# Side-chain variants of a minibinder against an Oryzias immunoglobulin domain

The binder covered a surface of β-strands and adjoining loops on an immunoglobulin domain-containing protein from Oryzias. Aliphatic and aromatic side chains lay there among polar and charged ones, facing the second and third helices of the 78-residue minibinder. No experiment supports the structures or binding outcomes described here; all are predictions.

Target sequence: KTTFFWLLTFINGDRDSLIDAQTNSYLTSEGEDITVVCLFSSPGSRRLFCKETCEGENILIETDRDEDKSGRYSIKYKKLDIGSSLLYVTITKLKQSDSGLYRCGIHEELGPDLEEIFEIIVTEGEFVP

Starting binder sequence: MSEEEIRALERSPQFRILRKKVRRLLAFYRRKYGDDRPKIRRELEDIAMDILYDSFGIRSPDDARRIARRLVAEVMAQ

Predicted structure:
């Protein structure tokens, strides 16, 4: 049982959120835009928006700018006065193939890498089974 | 936005997530500012309005402020 527990914890991968263990799911419709806000306990100079994992081709945006855009994907970063930060990640003109797990993250050379995992569920239209 | 539309928004799953995030911000702000409730309230309202604009598409400042004030009042009442 211990081995399965550690594997599940590791797979979920959110080391900063002991009180936020569940993955948030965002239901939306094909053709819409979606912007998700991710909250982190510290600021960071490298911002990431990734599909599933933050490796290789799965990285949708990686930037040191406060705002950046790559095709249908965009990021807007805001440092808060208390030292926390907000990372807005956007997908425009959603397709059903956009459904899945995503990561928003901030990485810092001299600090922890912080990531939040969320799910986007894209439905076909106004009728939802 | 009508009152019915605002209440529907406030019951939505996405708004429930926002409420949870604002609650966490309150905890961080209490560590920073202590018991300076007016300052904490103003900061949380500003941030909530920003999130309502950028994540929820609430473009009317009056609507965003009304919704933000209700949300922050609810969170700080606990």
């Amino acid at each position: 049982k211990t081995t399965f527990f550690w594997l599940l914890t590791f797979i979920n991968g959110d080391r900063d959120s002991l009180i936020d263990a569940q993955t948030n799911s965002y239901l939306t419709s094909e053709g819409e835009d979606i912007t998700v806000v991710c909250l982190f306990s510290s600021p960071g100079s490298r911002r990431l928006f990734c599909k599933e994992t933050c490796e290789g081709e799965n990285i949708l945006i990686e930037t040191d700018r406060d705002e950046d855009k790559s095709g249908r994907y965009s990021i807007k970063y805001k440092k808060l006065d208390i030292g926390s930060s907000l990372l807005y990640v956007t997908i425009t003109k959603l397709k059903q193939s956009d459904s899945g797990l995503y990561r928003c993250g901030i990485h810092e050379e001299l600090g922890p890498d912080l990531e939040e995992i969320f799910e986007i569920i894209v439905t076909e239209g106004e009728f939802v089974p | 936005m009508s009152e019915e539309e605002i209440r529907a928004l406030e019951r939505s799953p996405q708004f429930r997530i926002l409420r949870k995030k604002v609650r966490r911000l309150l905890a961080f702000y209490r560590r920073k500012y202590g018991d300076d409730r007016p300052k904490i309230r103003r900061e949380l309202e500003d941030i909530a309005m920003d999130i309502l604009y950028d994540s929820f598409g609430i473009r009317s400042p009056d609507d965003a402020r009304r919704i933000a004030r209700r949300l922050v009042a609810e969170v700080m009442a606990q």

Helix 2 ran from target Asn24 and Tyr26 past Leu39 to the Ile82 loop, while helix 3 faced target Lys76, Lys78, Leu80 and Tyr88. All changes were made in the binder. Each mutant was built on and compared with the template, the best design up to that point.

## 1. Gln14Glu and Ser55Ala

The binder was modified through Gln14Glu and Ser55Ala, and its predicted affinity rose. Both positions gave up hydrogen bonds to the target backbone, at Leu27 and Thr35 respectively. Glu14 found no lasting partner, whereas Ala55 rested against target Tyr88. A methyl group may have suited that ring better than a hydroxyl, but neither change was tested alone. This mutant became the template.

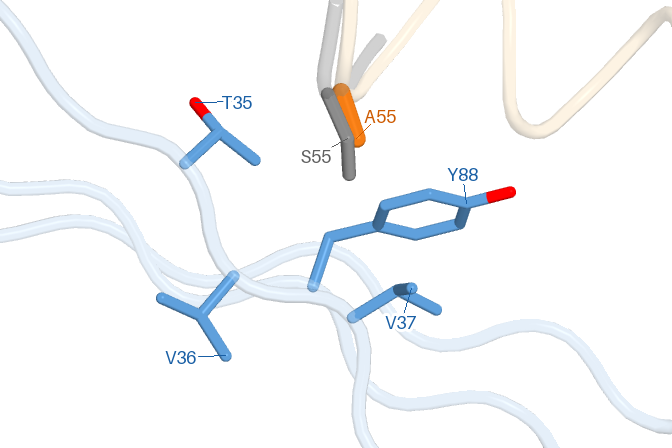
Ser55Ala near target Thr35, Val37 and Tyr88, with the old side chain in gray, the new in orange and target residues in blue. Here and below, any dashes link polar atoms that lie close in one sampled model; a bond that most other predictions lack is treated as absent in the text.

## 2. Ile17Pro and Glu43Lys

Applied to the template, Ile17Pro and Glu43Lys were predicted to be roughly neutral for binding. Pro17 still lay against target Asn24 and Tyr26, and Lys43 replaced a like-charge pairing with a salt bridge to target Asp81. Proline can strain a helix, so a cost may have offset a gain, or neither change mattered much. The template was retained.

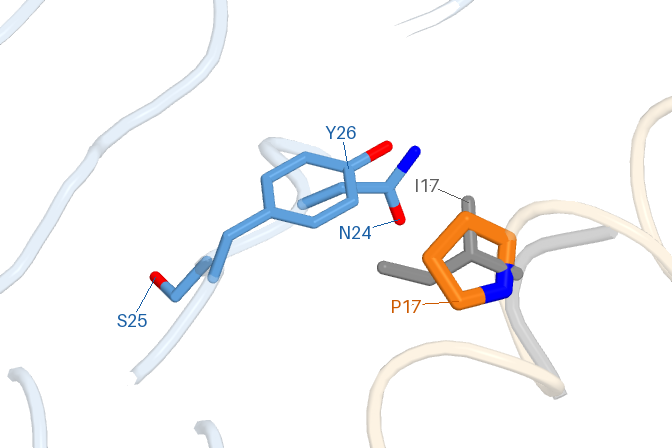
Ile17Pro beside target Asn24, Ser25 and Tyr26.

## 3. Lys21Leu

With Lys21Leu in place, the binder about matched the template in computed affinity. Lysine had formed a hydrogen bond to the backbone of target Val37 and a salt bridge with target Glu116. Leucine instead nestled against target Val37 and Leu39, while binder Arg24 took over the bridge, which plausibly balanced the loss. The change was not kept.

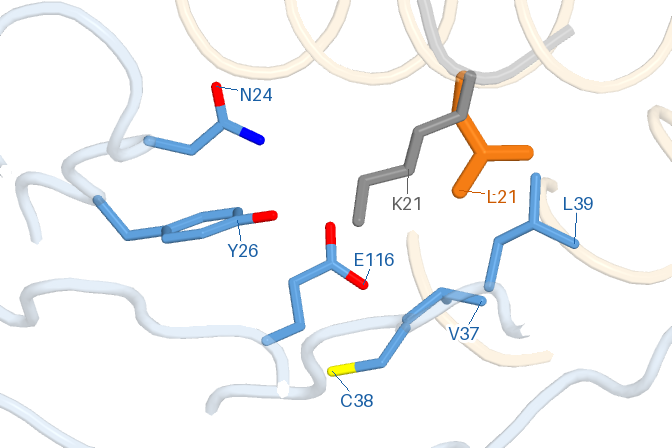
Lys21Leu with target Val37, Leu39 and Glu116.

## 4. Phe28Lys and Asp50Glu

Together, Phe28Lys and Asp50Glu left the modelled complex about as stable as before. The phenyl ring had covered target Leu39 and Ser41, whereas lysine hydrogen-bonded to the Ser41 backbone and touched target Ile82. The longer Glu50 extended salt bridging from target Lys78 to Lys76 as well. These polar gains may only have repaid lost packing, and the template stood.

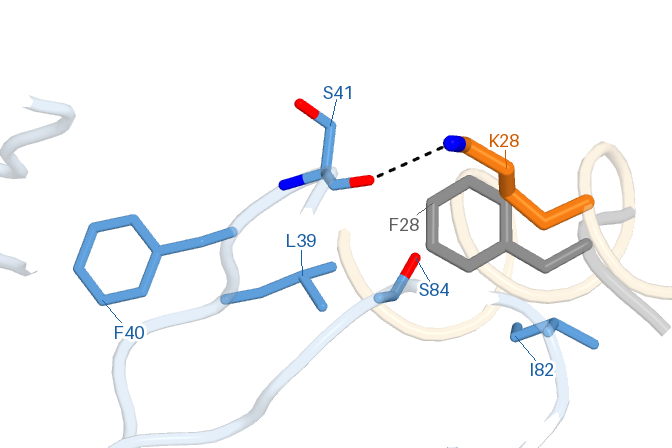
Phe28Lys among target Leu39, Ser41 and Ile82.

## 5. Leu25Thr

The binder was altered by Leu25Thr, and its expected affinity fell. Leucine had sat against target Leu39, which the shorter threonine scarcely reached, and binder Arg24 and Phe28 lost their hold on it too. New hydrogen bonds to target Ser84 and the Ile82 backbone apparently could not replace this hydrophobic cluster. Leu25 was kept.

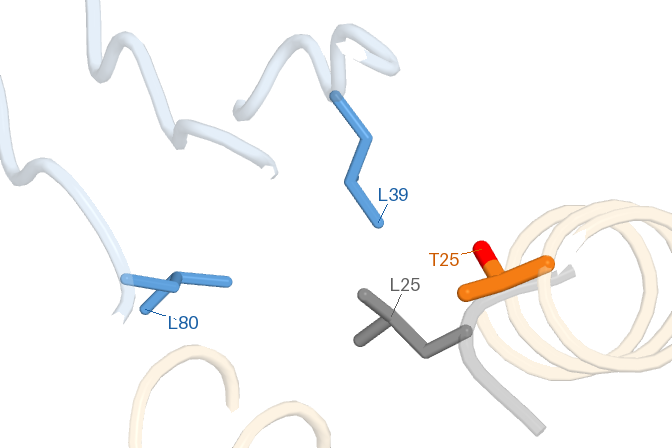
Leu25Thr facing target Leu39 and Leu80.

## 6. Ile17Asn

Introduced into the template, Ile17Asn strongly disfavored predicted binding. Isoleucine had spanned target Asn24 and Tyr26, but asparagine met only Asn24, which also lost its hydrogen bond from binder Lys20. A polar amide was probably a poor substitute for hydrocarbon beside the tyrosine ring. The mutant was set aside.

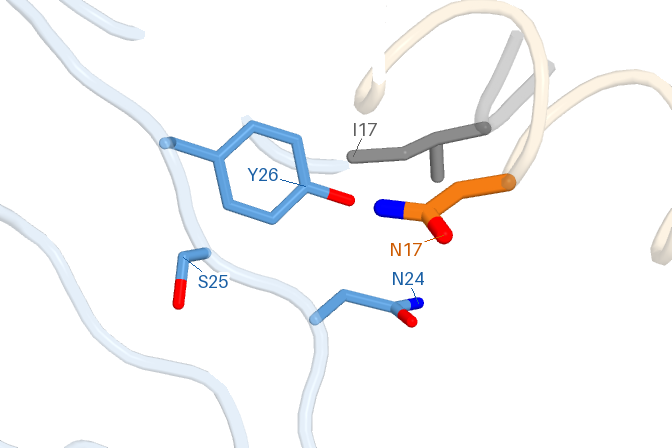
Ile17Asn next to target Asn24, Ser25 and Tyr26.

## 7. Leu25Ser

Carrying Leu25Ser, the binder fell far below the template in predicted affinity. Serine only grazed target Leu39, binder Arg24 and Phe28 again parted from that residue, and the binder shifted on the target. Serine offers even less nonpolar surface than threonine, so the larger loss suggested a need for hydrophobic bulk here. The template was unchanged.

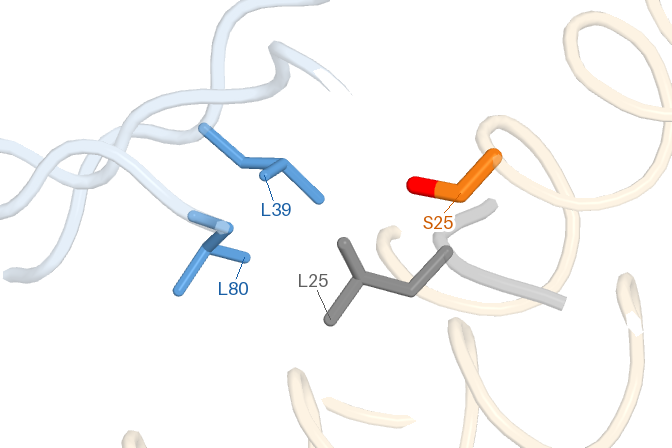
Leu25Ser opposite target Leu39 and Leu80.

## 8. Asp54Met

The computed effect of Asp54Met was to stabilize the complex. Aspartate had touched target Lys76 and Tyr88 and formed a salt bridge with the lysine. Methionine leaned on Tyr88, and the binder moved, with its Asp50 gaining a hydrogen bond to that tyrosine and packing against target Lys78. A flexible nonpolar chain on the ring may have been worth more than the ion pair, although the repositioning could also have contributed. This mutant became the template.

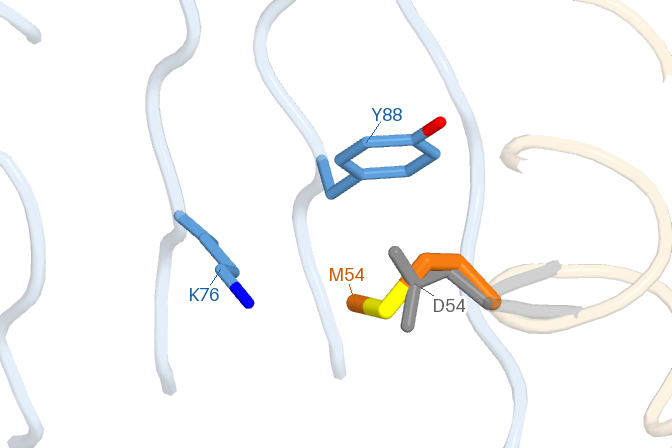
Asp54Met near target Lys76 and Tyr88, with the old binder superposed on the new pose.

## 9. Ala8Leu and Arg16Tyr

The binder was modified through Ala8Leu and Arg16Tyr, and its predicted affinity held about steady. Neither position 8 in helix 1 nor position 16 in helix 2 engaged the target consistently, before or after, which probably explained the indifference. Neither change was carried forward.

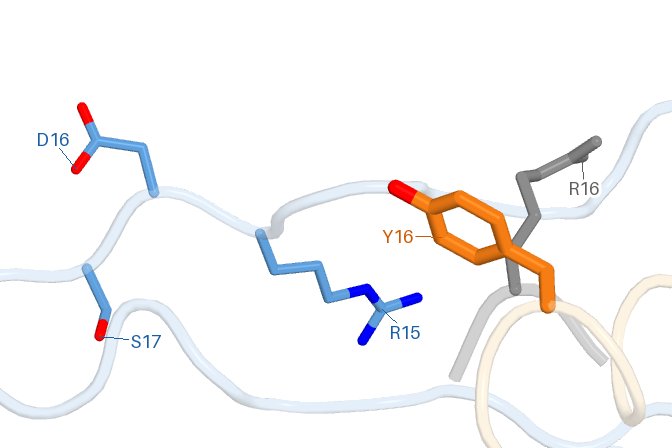
Arg16Tyr with target Arg15, Asp16 and Ser17.

## 10. Glu14Val and Ile17His

Applied together, Glu14Val and Ile17His disfavored binding in the model. Glu14 had only brushed target Leu27, whereas valine reached target Tyr26. His17 preserved the contacts with target Asn24 and Tyr26 and added hydrogen bonds to Asn24 and the Ser25 backbone. These contacts did not explain the decline. Burying a more polar residue at position 17 may have been costly, but its effect was not isolated. Both changes were dropped.

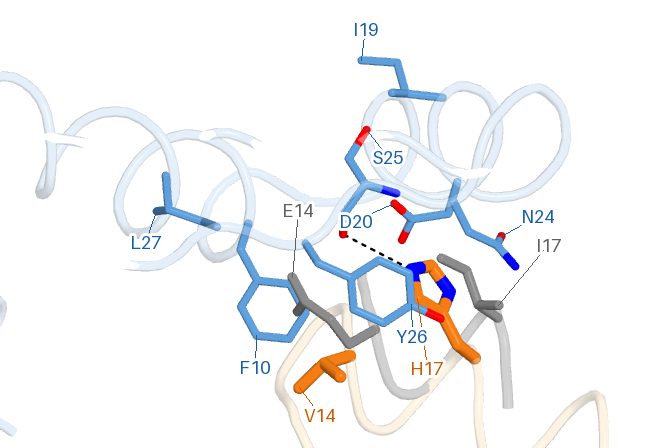
Ile17His and Glu14Val alongside target Asn24, Ser25, Tyr26 and Leu27.

## 11. Arg24Met and Tyr29Ala

With Arg24Met and Tyr29Ala in place, the binder outperformed the template in predicted binding. Methionine settled onto target Leu39, which arginine had by then only skimmed. Alanine maintained the contact with target Ile82, now joined by binder Leu25 and Ile47, and binder Lys32 hydrogen-bonded to the backbone of target Asp81. Better cover of Leu39, more room for the loop, or both could have been responsible. The pair entered the template.

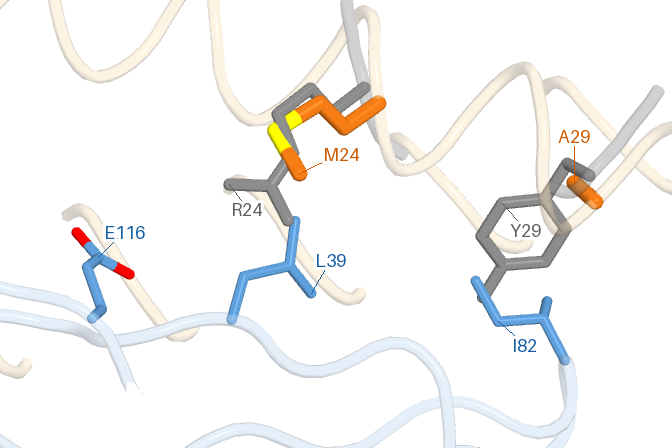
Arg24Met and Tyr29Ala with target Leu39, Ile82 and Glu116.

## 12. Lys21Gln

Lys21Gln left the computed stability of the complex essentially unchanged. Glutamine preserved the hydrogen bond to the backbone of target Val37 but lost the salt bridge with target Glu116. That bridge therefore seemed to contribute little, as is common for ion pairs that compete with water. The template kept Lys21.

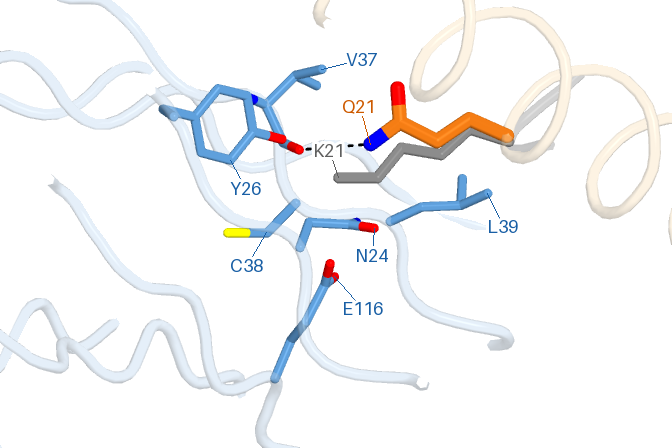
Lys21Gln near target Val37, Leu39 and Glu116.

## 13. Lys20Arg and Glu43Phe

The binder was altered by Lys20Arg and Glu43Phe, and its expected affinity stayed about level. Arginine reproduced the hydrogen bond to target Asn24. Phenylalanine removed the negative charge near target Asp81 and lay against target Leu80 and Ile82. However, binder Leu25 and Ile47 lost Ile82, and binder Lys32 lost its hydrogen bond, so the ring may merely have displaced other contacts. Neither change was adopted.

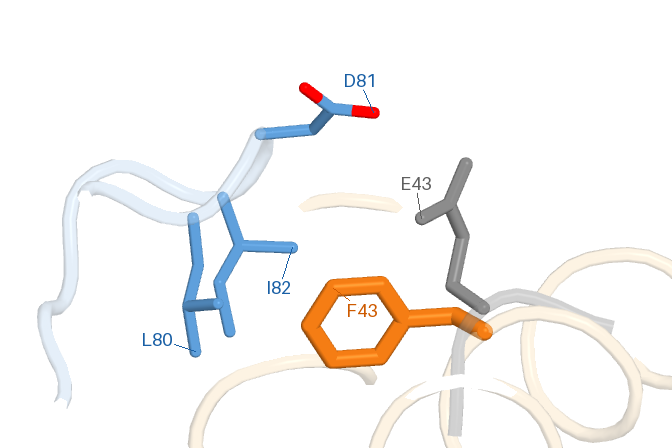
Glu43Phe beside target Leu80, Asp81 and Ile82.

## 14. Phe28Arg

Placed in the template, Phe28Arg was close to neutral for predicted binding. Contacts with target Leu39, Ser41 and Ser84 gave way to packing against target Ile82 and a hydrogen bond to its backbone. Like lysine earlier, a long basic side chain seemed able to compensate for the ring by reaching the loop. Phe28 remained.

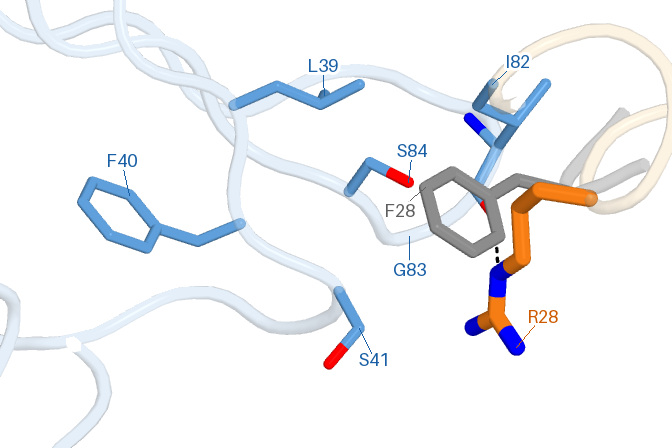
Phe28Arg among target Leu39, Ser41, Ile82 and Ser84.

## 15. Lys32Ala

Bearing Lys32Ala, the binder roughly equalled the template in modelled affinity. Lysine had touched target Asp81 and Ile82 and hydrogen-bonded to the Asp81 backbone. Alanine contacted only Ile82, from which binder Leu25 and Ile47 withdrew. The lost interactions thus appeared dispensable, and the template stayed as it was.

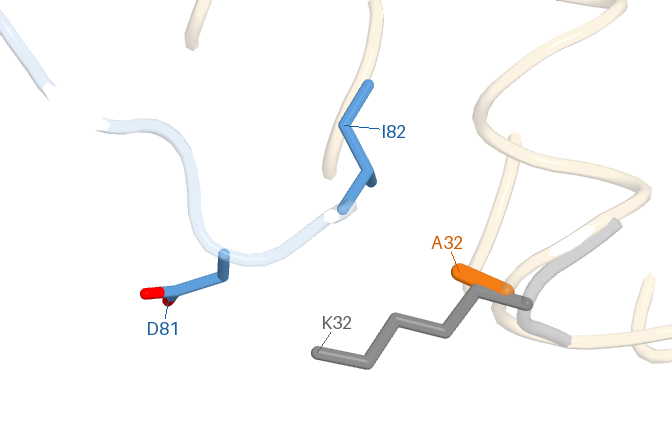
Lys32Ala next to target Asp81 and Ile82.

## 16. Lys21Leu and Lys32Arg

The predicted outcome of Lys21Leu with Lys32Arg was a less stable complex. Leu21 touched target Leu39 but surrendered the polar links to target Val37 and Glu116, while Arg32 retained the hydrogen bond to the backbone of target Asp81. Lys21Leu had been tolerated when it also packed against Val37 and binder Arg24 could take over the salt bridge. Neither compensation occurred here, which may explain the difference, although a cost from Arg32 could not be excluded. The mutant was not kept.

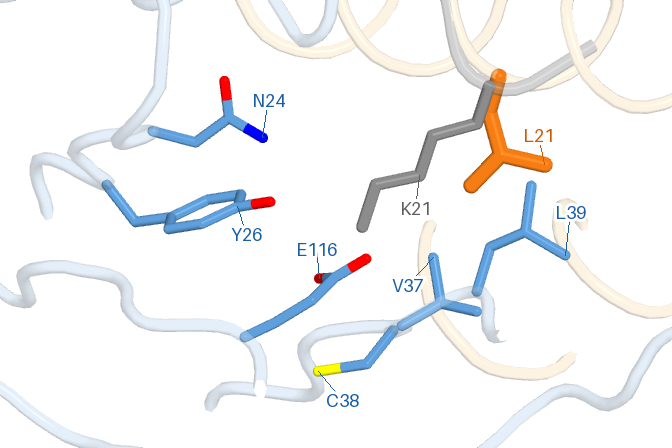
Lys21Leu alongside target Val37, Leu39 and Glu116.

## The resulting design

Mutant 11 was the best overall and was predicted to bind far better than the start. It carried Gln14Glu, Arg24Met, Tyr29Ala, Asp54Met and Ser55Ala, and its interface was modelled with confidence.

Final binder sequence: MSEEEIRALERSPEFRILRKKVRMLLAFARRKYGDDRPKIRRELEDIAMDILYMAFGIRSPDDARRIARRLVAEVMAQ

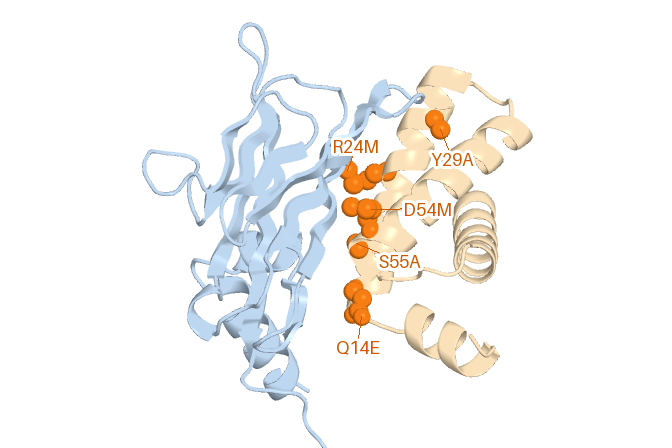
The whole final complex, with the target in pale blue, the binder in pale orange and the side chains that differ from the start as orange spheres.

## What the target asked of a binder

The predictions favored nonpolar side chains at three sites: binder Ile17 against target Asn24 and Tyr26, binder Leu25 against target Leu39, and binder Met54 against target Tyr88. Single changes supported each. Met24 with Ala29, and Ala55 with Glu14, were favored as pairs. Binder Ile47 and Ile51 extended the hydrophobic face over target Leu80, Val37 and Tyr88, but were never varied.

Binder positions 20, 28, 32, 43 and 50 accepted alternatives, often within paired changes, without predicted gain. Position 21 appeared safest with lysine or glutamine, both able to hydrogen-bond to the backbone of target Val37. Above all, the predictions favored avoiding small or polar replacements for binder Ile17 and Leu25, and preserving hydrophobic cover of the strands over adding hydrogen bonds or salt bridges.